The target is a fungal HPt domain-containing protein.

Target sequence: MTTFDQLLDMDDEDDHGFSFSIVSNYFEQAEATFKEMDTALNKGDLSELSRLGHFLKGSSAAIGLSKVKKTCERIQNIGNRQDGEERLTEAEALKRIESLLEQVKEEYAEAEAHLKSIYEEAR

Starting nanobody, numbered sequentially along the chain: QVQLVESGGGLVQAGGSLTLSCVASGRTFTIPVMGWFRQAPGKEREFVAAIQWISGTTNYADSVKGRFTISRDDAKNTVYLQMNSLKPEETAVYYCAAYAIDYNSDPGGPKVYWGQGTQVTVSS

Every structure and every change in binding described here is a prediction, with no measurement behind it.

What happens when the nanobody gets isoleucine in place of Gln52, histidine in place of Tyr99 and tyrosine in place of Asn104? Gln52 in CDR2 rests against target Ser24 and Asn25. In CDR3, Tyr99 meets target Phe18 and Ile22, while Asn104 has no steady partner.

Prediction: The mutant underperforms in silico against the starting design, which is our reference. It cannot be placed reliably on the target, so contacts do not reveal which substitution is responsible.

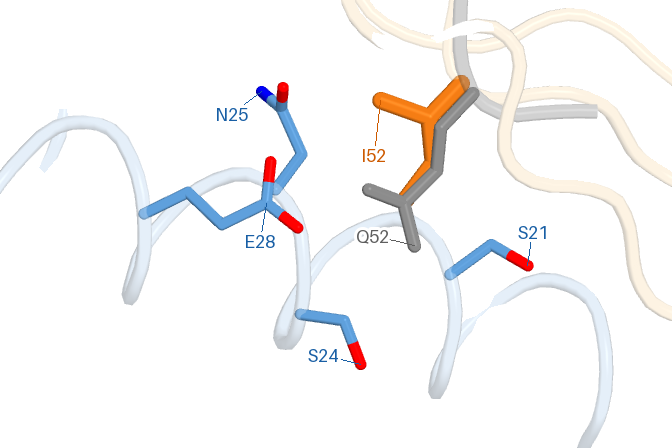
Isoleucine in place of Gln52 near target Ser24, Asn25 and Glu28, with the old side chain gray, the new one orange and target residues blue. The close-ups each come from a single predicted structure, whose polar contacts are dashed; a bond that most other predictions lack is treated as absent in the text.

What does leucine in place of Ile101 do? This CDR3 residue makes no lasting contact with the target.

Prediction: Computed binding is essentially unchanged, and the reference stays. Leucine finds no partner either, so exchanging these similar hydrophobic side chains probably matters little here.

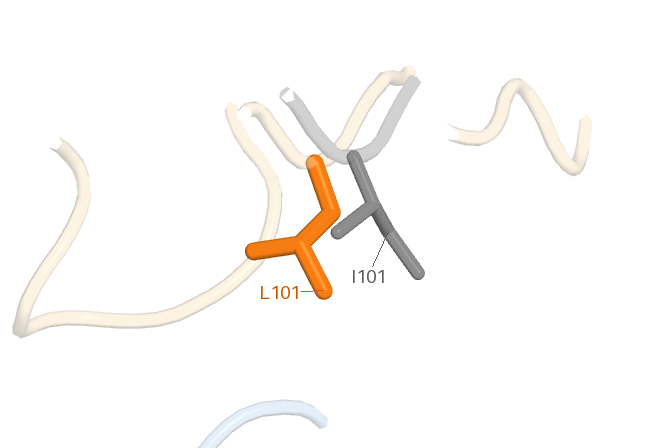
Leucine in place of Ile101, with no target residue near enough to draw.

How about serine in place of Val33, arginine in place of Tyr99 and leucine in place of Val112? Val33 in CDR1 touches target Phe18, Ser21, Ile22 and Asn25. Tyr99 shares target Phe18 and Ile22, and Val112 in CDR3 meets target Met10 and Phe18.

Prediction: The calculation strongly disfavors this mutant, and no dependable binding mode emerges. Bringing a polar group and a charge to a largely hydrophobic patch may be costly.

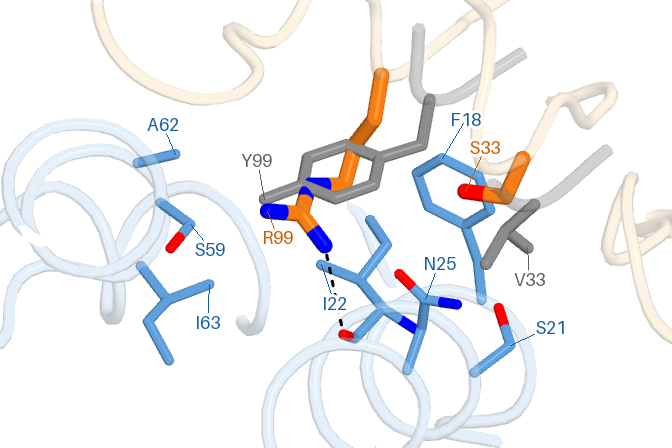
Arginine in place of Tyr99 and serine in place of Val33, near target Phe18, Ser21 and Ile22.

Does glycine in place of Ser105 make a difference? The serine sits in CDR3 without a steady target contact.

Prediction: The mutant is predicted to bind more weakly, and its position on the target is uncertain. Direct contacts do not explain this, though glycine's flexibility might loosen the loop.

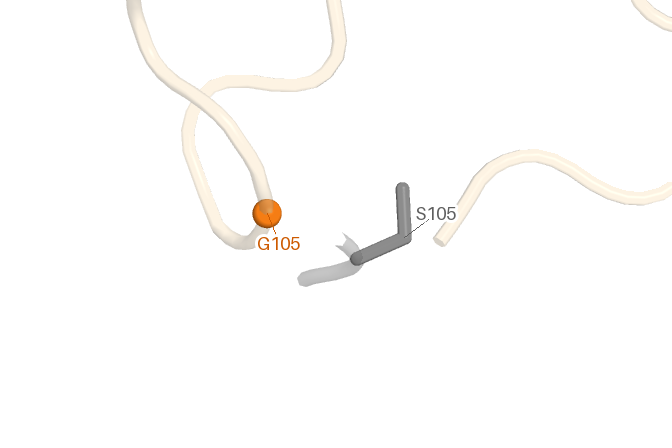
Glycine in place of Ser105, with no target residue within drawing range.

What comes of tyrosine in place of Pro32, leucine in place of Tyr99 and serine in place of Gly108? Pro32 in CDR1 grazes target Asn25, Tyr99 leans on target Phe18 and Ile22, and Gly108 in CDR3 has no regular partner.

Prediction: This combination is predicted to bind worse than the reference, with no trustworthy arrangement of the complex. Proline and glycine often set loop shape, so altered backbone geometry is one possible cause.

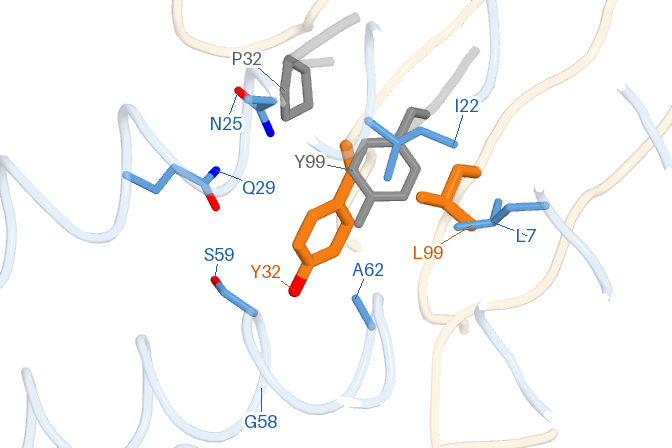
Leucine in place of Tyr99 and tyrosine in place of Pro32, near target Ile22, Asn25 and Gln29.

How does the nanobody fare with proline in place of Val33, leucine in place of Gln52 and serine in place of Gly109? Val33 lies along the target helix from Phe18 to Asn25, and Gln52 meets target Ser24 and Asn25. Gly109 in CDR3 makes no consistent contact.

Prediction: It underperforms in silico, and its placement is unresolved. Proline could distort CDR1, and leucine may suit its polar neighbors poorly, but these effects cannot be separated.

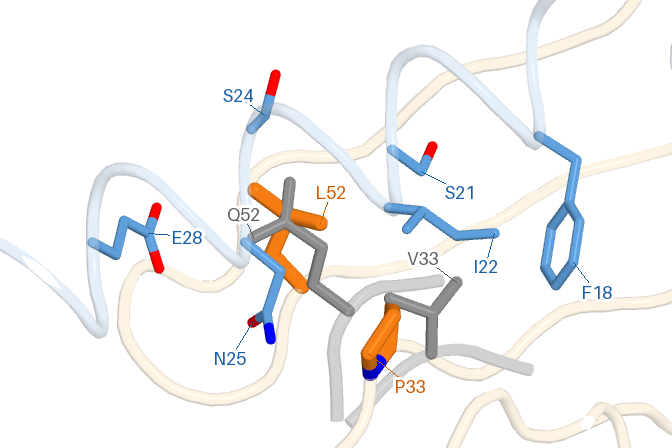
Proline in place of Val33 and leucine in place of Gln52, near target Phe18, Ser24 and Asn25.

What about phenylalanine in place of Val33, arginine in place of Gly35 and leucine in place of Tyr99? All of the original residues border target Phe18, although Gly35 in CDR1 only brushes it.

Prediction: The mutant is predicted to bind far worse. No reliable complex forms in the model, perhaps because the added bulk and charge crowd the space that receives target Phe18.

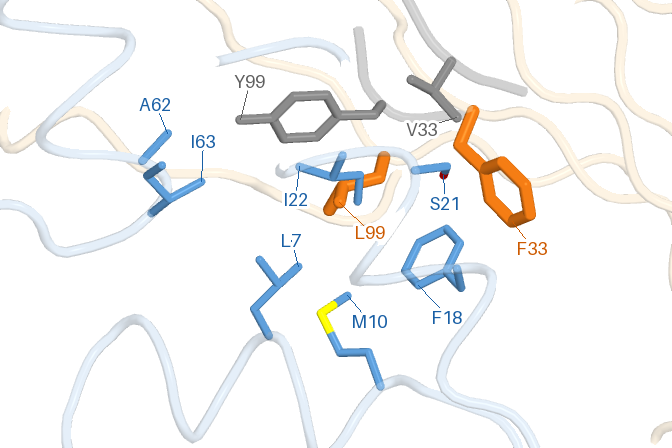
Phenylalanine in place of Val33 and leucine in place of Tyr99, near target Met10, Phe18 and Ile22.

What does histidine in place of Tyr99 do alone? The tyrosine ring sits against target Phe18 and Ile22.

Prediction: This substitution is predicted to boost binding greatly, and the mutant becomes the reference. His99 keeps the contact with target Ile22. Elsewhere, nanobody Phe47 and Tyr103 gain backbone hydrogen bonds to target Asp12 and His54, respectively, and Ile101 reaches target Ala62. The smaller ring may let the surrounding surface settle closer. Histidine was also in the first mutant, where its companions apparently erased the benefit.

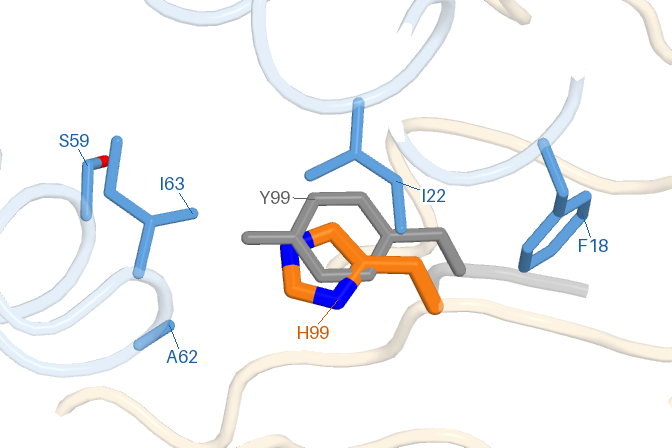
Histidine in place of Tyr99, near target Phe18, Ile22 and Ala62.

With His99 carried forward, what is the effect of isoleucine in place of Gln52? The glutamine now rests on target Asn25.

Prediction: The mutant underperforms in silico by a wide margin. Ile52 touches target Ser21 and Asn25, while nanobody Asn59 moves its hydrogen bond from target Gly17 to Ser21. The Phe47 bond to target Asp12 disappears, and Ile101 shifts from target Ala62 to Phe55. A branched, nonpolar side chain on this polar stretch seems to nudge the whole interface out of position.

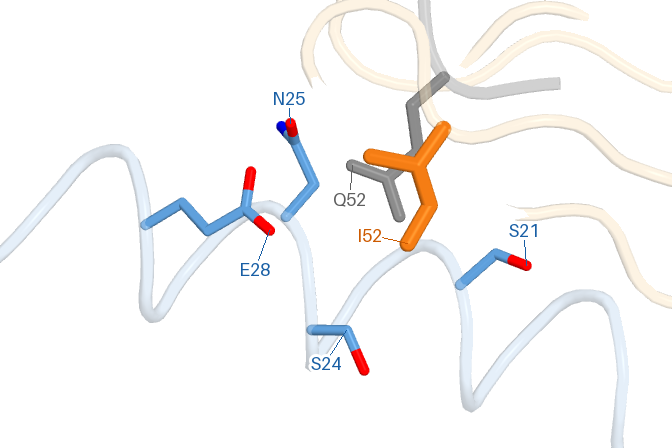
Isoleucine in place of Gln52, beside target Ser21, Ser24, Asn25 and Glu28.

How does tyrosine in place of Pro32 behave by itself? The proline makes only glancing contact with target Asn25.

Prediction: It is predicted to diminish binding. Tyr32 reaches target Gln29, and Pro110 picks up target Ala62 as Ile101 loses it. Nanobody Tyr103 also lets go of target His54 and Phe55, suggesting that the new CDR1 contact comes at the expense of the CDR3 fit.

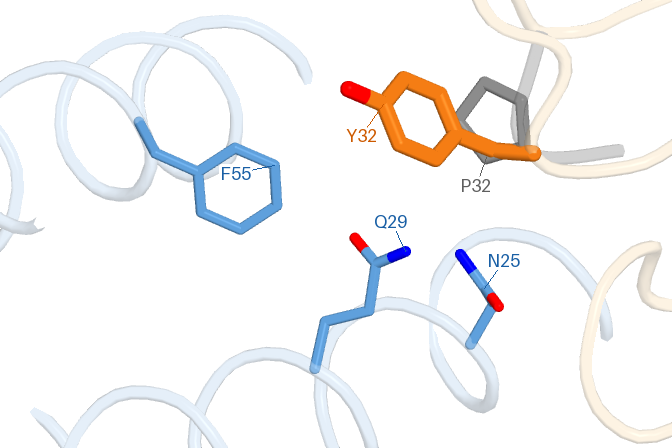
Tyrosine in place of Pro32, near target Asn25, Gln29 and Phe55.

What follows from isoleucine in place of Thr30, arginine in place of Gln52 and glutamate in place of Lys111? Gln52 contacts target Asn25, whereas Thr30 in CDR1 and Lys111 in CDR3 have no stable partners.

Prediction: The mutant is predicted to bind more tightly, and all three substitutions pass into the new reference. Arg52 lies along target Ser24 and Asn25 and forms a salt bridge with target Glu28. Ile30 has no steady contact, and Glu111 just skims target Ala62. The charge pairing is the likeliest explanation, although arginine is not tested alone.

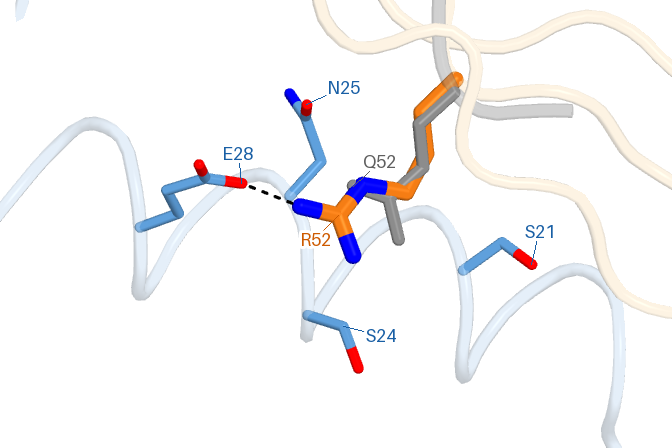
Arginine in place of Gln52, near target Ser24, Asn25 and Glu28.

What happens with alanine in place of Pro32, glycine in place of Tyr103 and serine in place of Pro110? Pro32 brushes target Asn25. In CDR3, Tyr103 hydrogen bonds with target His54 and Ser59 and lies against Phe55 and Gly58, while Pro110 nestles among target Thr3, Gln6, Leu7 and Met10.

Prediction: This mutant is heavily disfavored by the calculation. Ala32 still grazes target Asn25, but Gly103 holds nothing and Ser110 only skims target Ala62. The salt bridge from nanobody Asp106 to target Lys69 also goes. Losing both CDR3 rings probably removes much of that loop's grip.

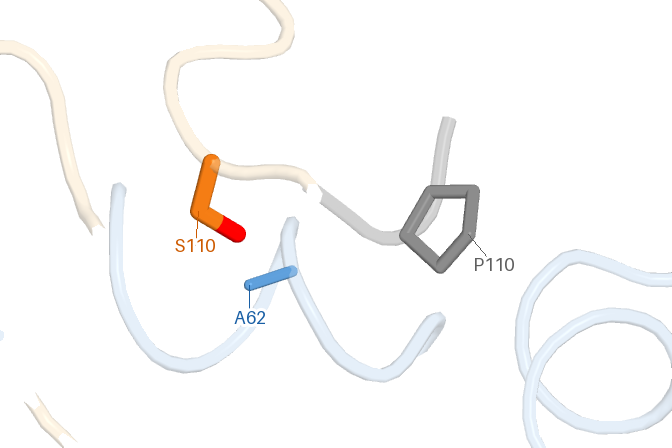
Serine in place of Pro110 near target Ala62, with the old binder laid onto the new pose.

And leucine in place of Tyr103, arginine in place of Asn104 and methionine in place of Pro110? Tyr103 spans the target helix from His54 to Ser59, Asn104 lightly touches target His54, and Pro110 sits against the helix bearing target Leu7 and Met10.

Prediction: The mutant is predicted to bind much more weakly, with no clear docking position. Leucine and methionine are hydrophobic, but they may not reproduce the shapes of the rigid rings they replace.

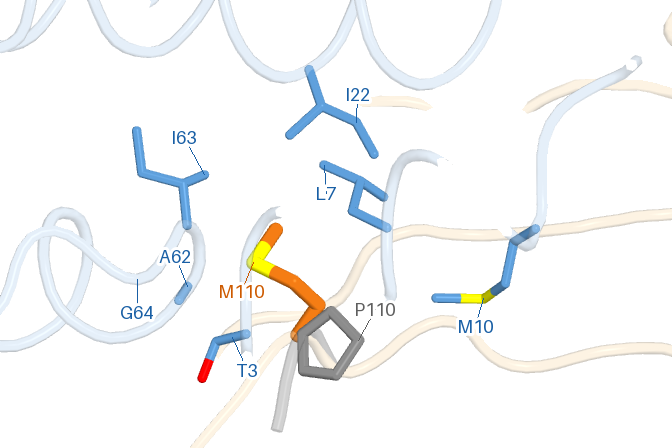
Methionine in place of Pro110, near target Thr3, Leu7, Met10 and Ala62.

What does phenylalanine in place of Tyr103 do? The tyrosine lies on target Phe55 and Gly58, with a backbone hydrogen bond to target His54 and a further hydrogen bond to target Ser59.

Prediction: Removing the hydroxyl is predicted to diminish binding sharply. Phe103 keeps the ring contacts and the backbone bond but loses the link to target Ser59. Farther away, framework residues Phe37 and Phe47 lose target Asp11 and Asp12, respectively. The hydroxyl therefore appears to help orient the entire nanobody.

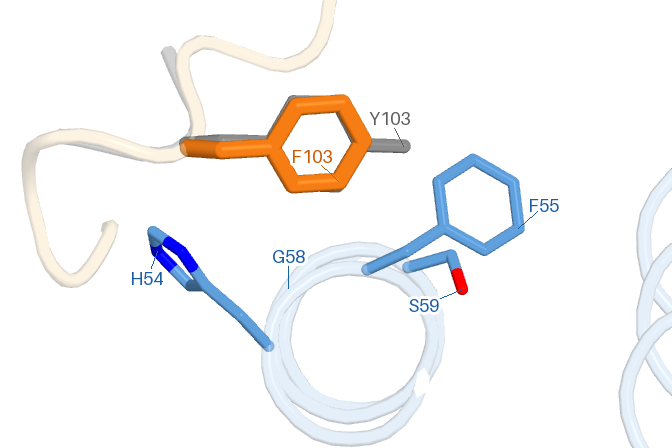
Phenylalanine in place of Tyr103, beside target His54, Phe55, Gly58 and Ser59.

How do methionine in place of Ala50, proline in place of Ile54 and lysine in place of Glu111 combine? The existing contacts are all light: in CDR2, Ala50 brushes target Phe18 and Ser21 and Ile54 brushes target Gln29, while Glu111 grazes target Ala62.

Prediction: The mutant greatly underperforms in silico, and the model cannot settle on a complex. Crowding by methionine or a proline-induced bend in CDR2 could contribute, but the effect of restoring lysine is unknown.

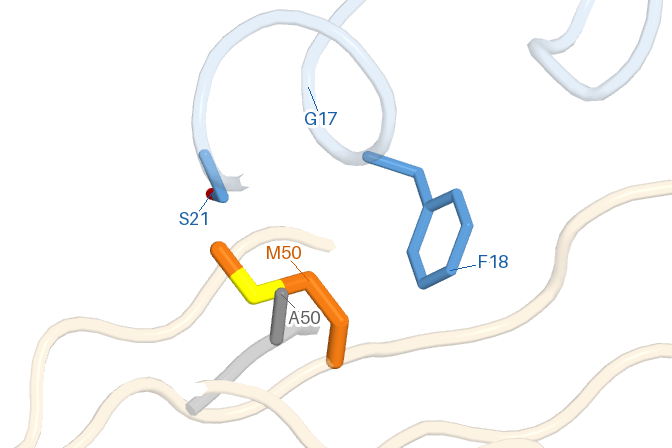
Methionine in place of Ala50, near target Gly17, Phe18 and Ser21.

What about phenylalanine in place of Ala97, leucine in place of Ile101 and methionine in place of Tyr103? In CDR3, Ala97 meets target Phe18, Ile101 meets target Ala62, and Tyr103 engages target His54, Phe55, Gly58 and Ser59.

Prediction: This set is predicted to bind far worse, and its geometry is uncertain. Methionine lacks the tyrosine hydroxyl, and phenylalanine may overfill the space beside target Phe18. Leucine was neutral earlier, but position 101 had no steady contact then.

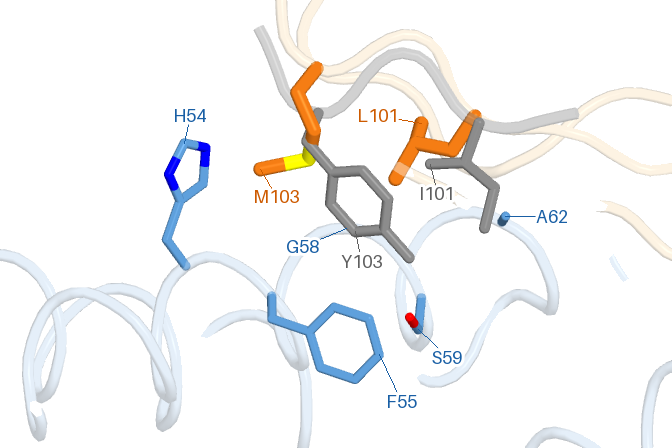
Methionine in place of Tyr103 and leucine in place of Ile101 near target Phe55, Ser59 and Ala62, with the mutant laid onto the earlier design's pose.

What is the effect of glycine in place of Val33? In the reference, the valine fits against target Phe18, Ser21 and Ile22.

Prediction: Glycine is strongly disfavored by the calculation, leaving no convincing bound arrangement. Deleting the side chain probably opens a gap over the hydrophobic patch and may also make CDR1 floppier.

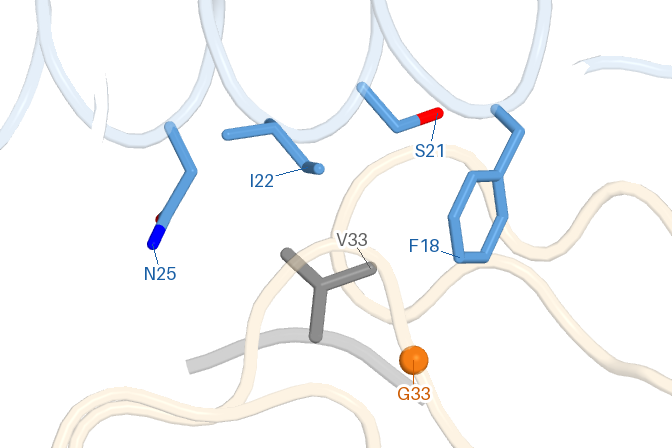
Glycine in place of Val33, near target Phe18, Ser21, Ile22 and Asn25.

What comes of tyrosine in place of Arg52, alanine in place of Gly109 and valine in place of Pro110? Arg52 touches target Ser24 and Asn25 and pairs with target Glu28. Gly109 skims target Thr3, Gln6 and Ala62, and Pro110 rests on target Thr3, Gln6, Leu7 and Met10.

Prediction: The mutant is predicted to bind far more weakly and cannot be positioned with confidence. Tyrosine cannot supply the salt bridge, and replacing the glycine and proline may reshape CDR3, so either change could be involved.

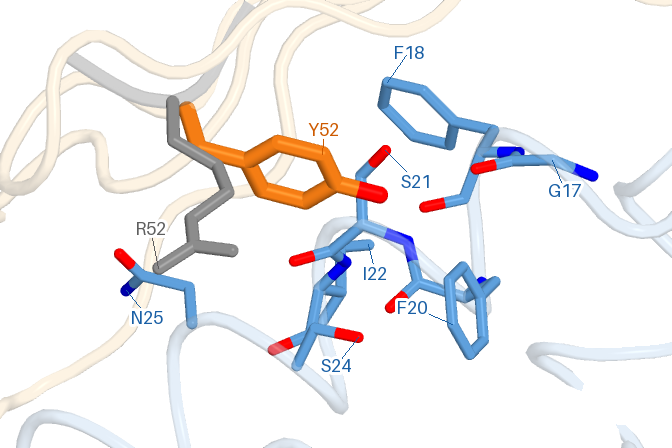
Tyrosine in place of Arg52 near target Ser21, Ser24 and Asn25, with the mutant laid onto the earlier design's pose.

The best design overall carries isoleucine in place of Thr30, arginine in place of Gln52, histidine in place of Tyr99 and glutamate in place of Lys111. It is predicted to bind far better than the starting nanobody, with moderate confidence in the modelled interface.

Final sequence: QVQLVESGGGLVQAGGSLTLSCVASGRTFIIPVMGWFRQAPGKEREFVAAIRWISGTTNYADSVKGRFTISRDDAKNTVYLQMNSLKPEETAVYYCAAHAIDYNSDPGGPEVYWGQGTQVTVSS

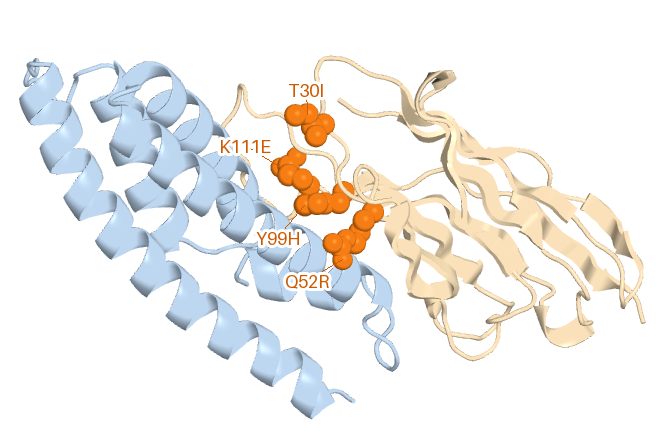
The final complex, with the target pale blue, the nanobody pale orange and the side chains that differ from the start as orange spheres.

For this target, the predictions favor a snug, mostly hydrophobic surface around its Met10, Phe18 and Ile22, supplied by nanobody Val33, Phe37, Phe47, Ala97 and Val112. Beside that patch, histidine is preferred to tyrosine at position 99, the clearest gain from a single substitution. At position 52 they favor a polar side chain over isoleucine, with arginine promising because it reaches target Glu28.

In CDR3, the calculations favor tyrosine at 103, with its ring against target Phe55 and Gly58 and its hydroxyl available to target Ser59. Pro110 against the target's first helix and Asp106 paired with target Lys69 also look worth keeping, though neither is tested alone.

The predictions argue against glycine at nanobody positions 33 or 105, tyrosine at 32, isoleucine at 52 and even phenylalanine at 103. Bulky side chains at 35, 50 and 97, all close to target Phe18, look risky too, although that evidence comes only from combined substitutions.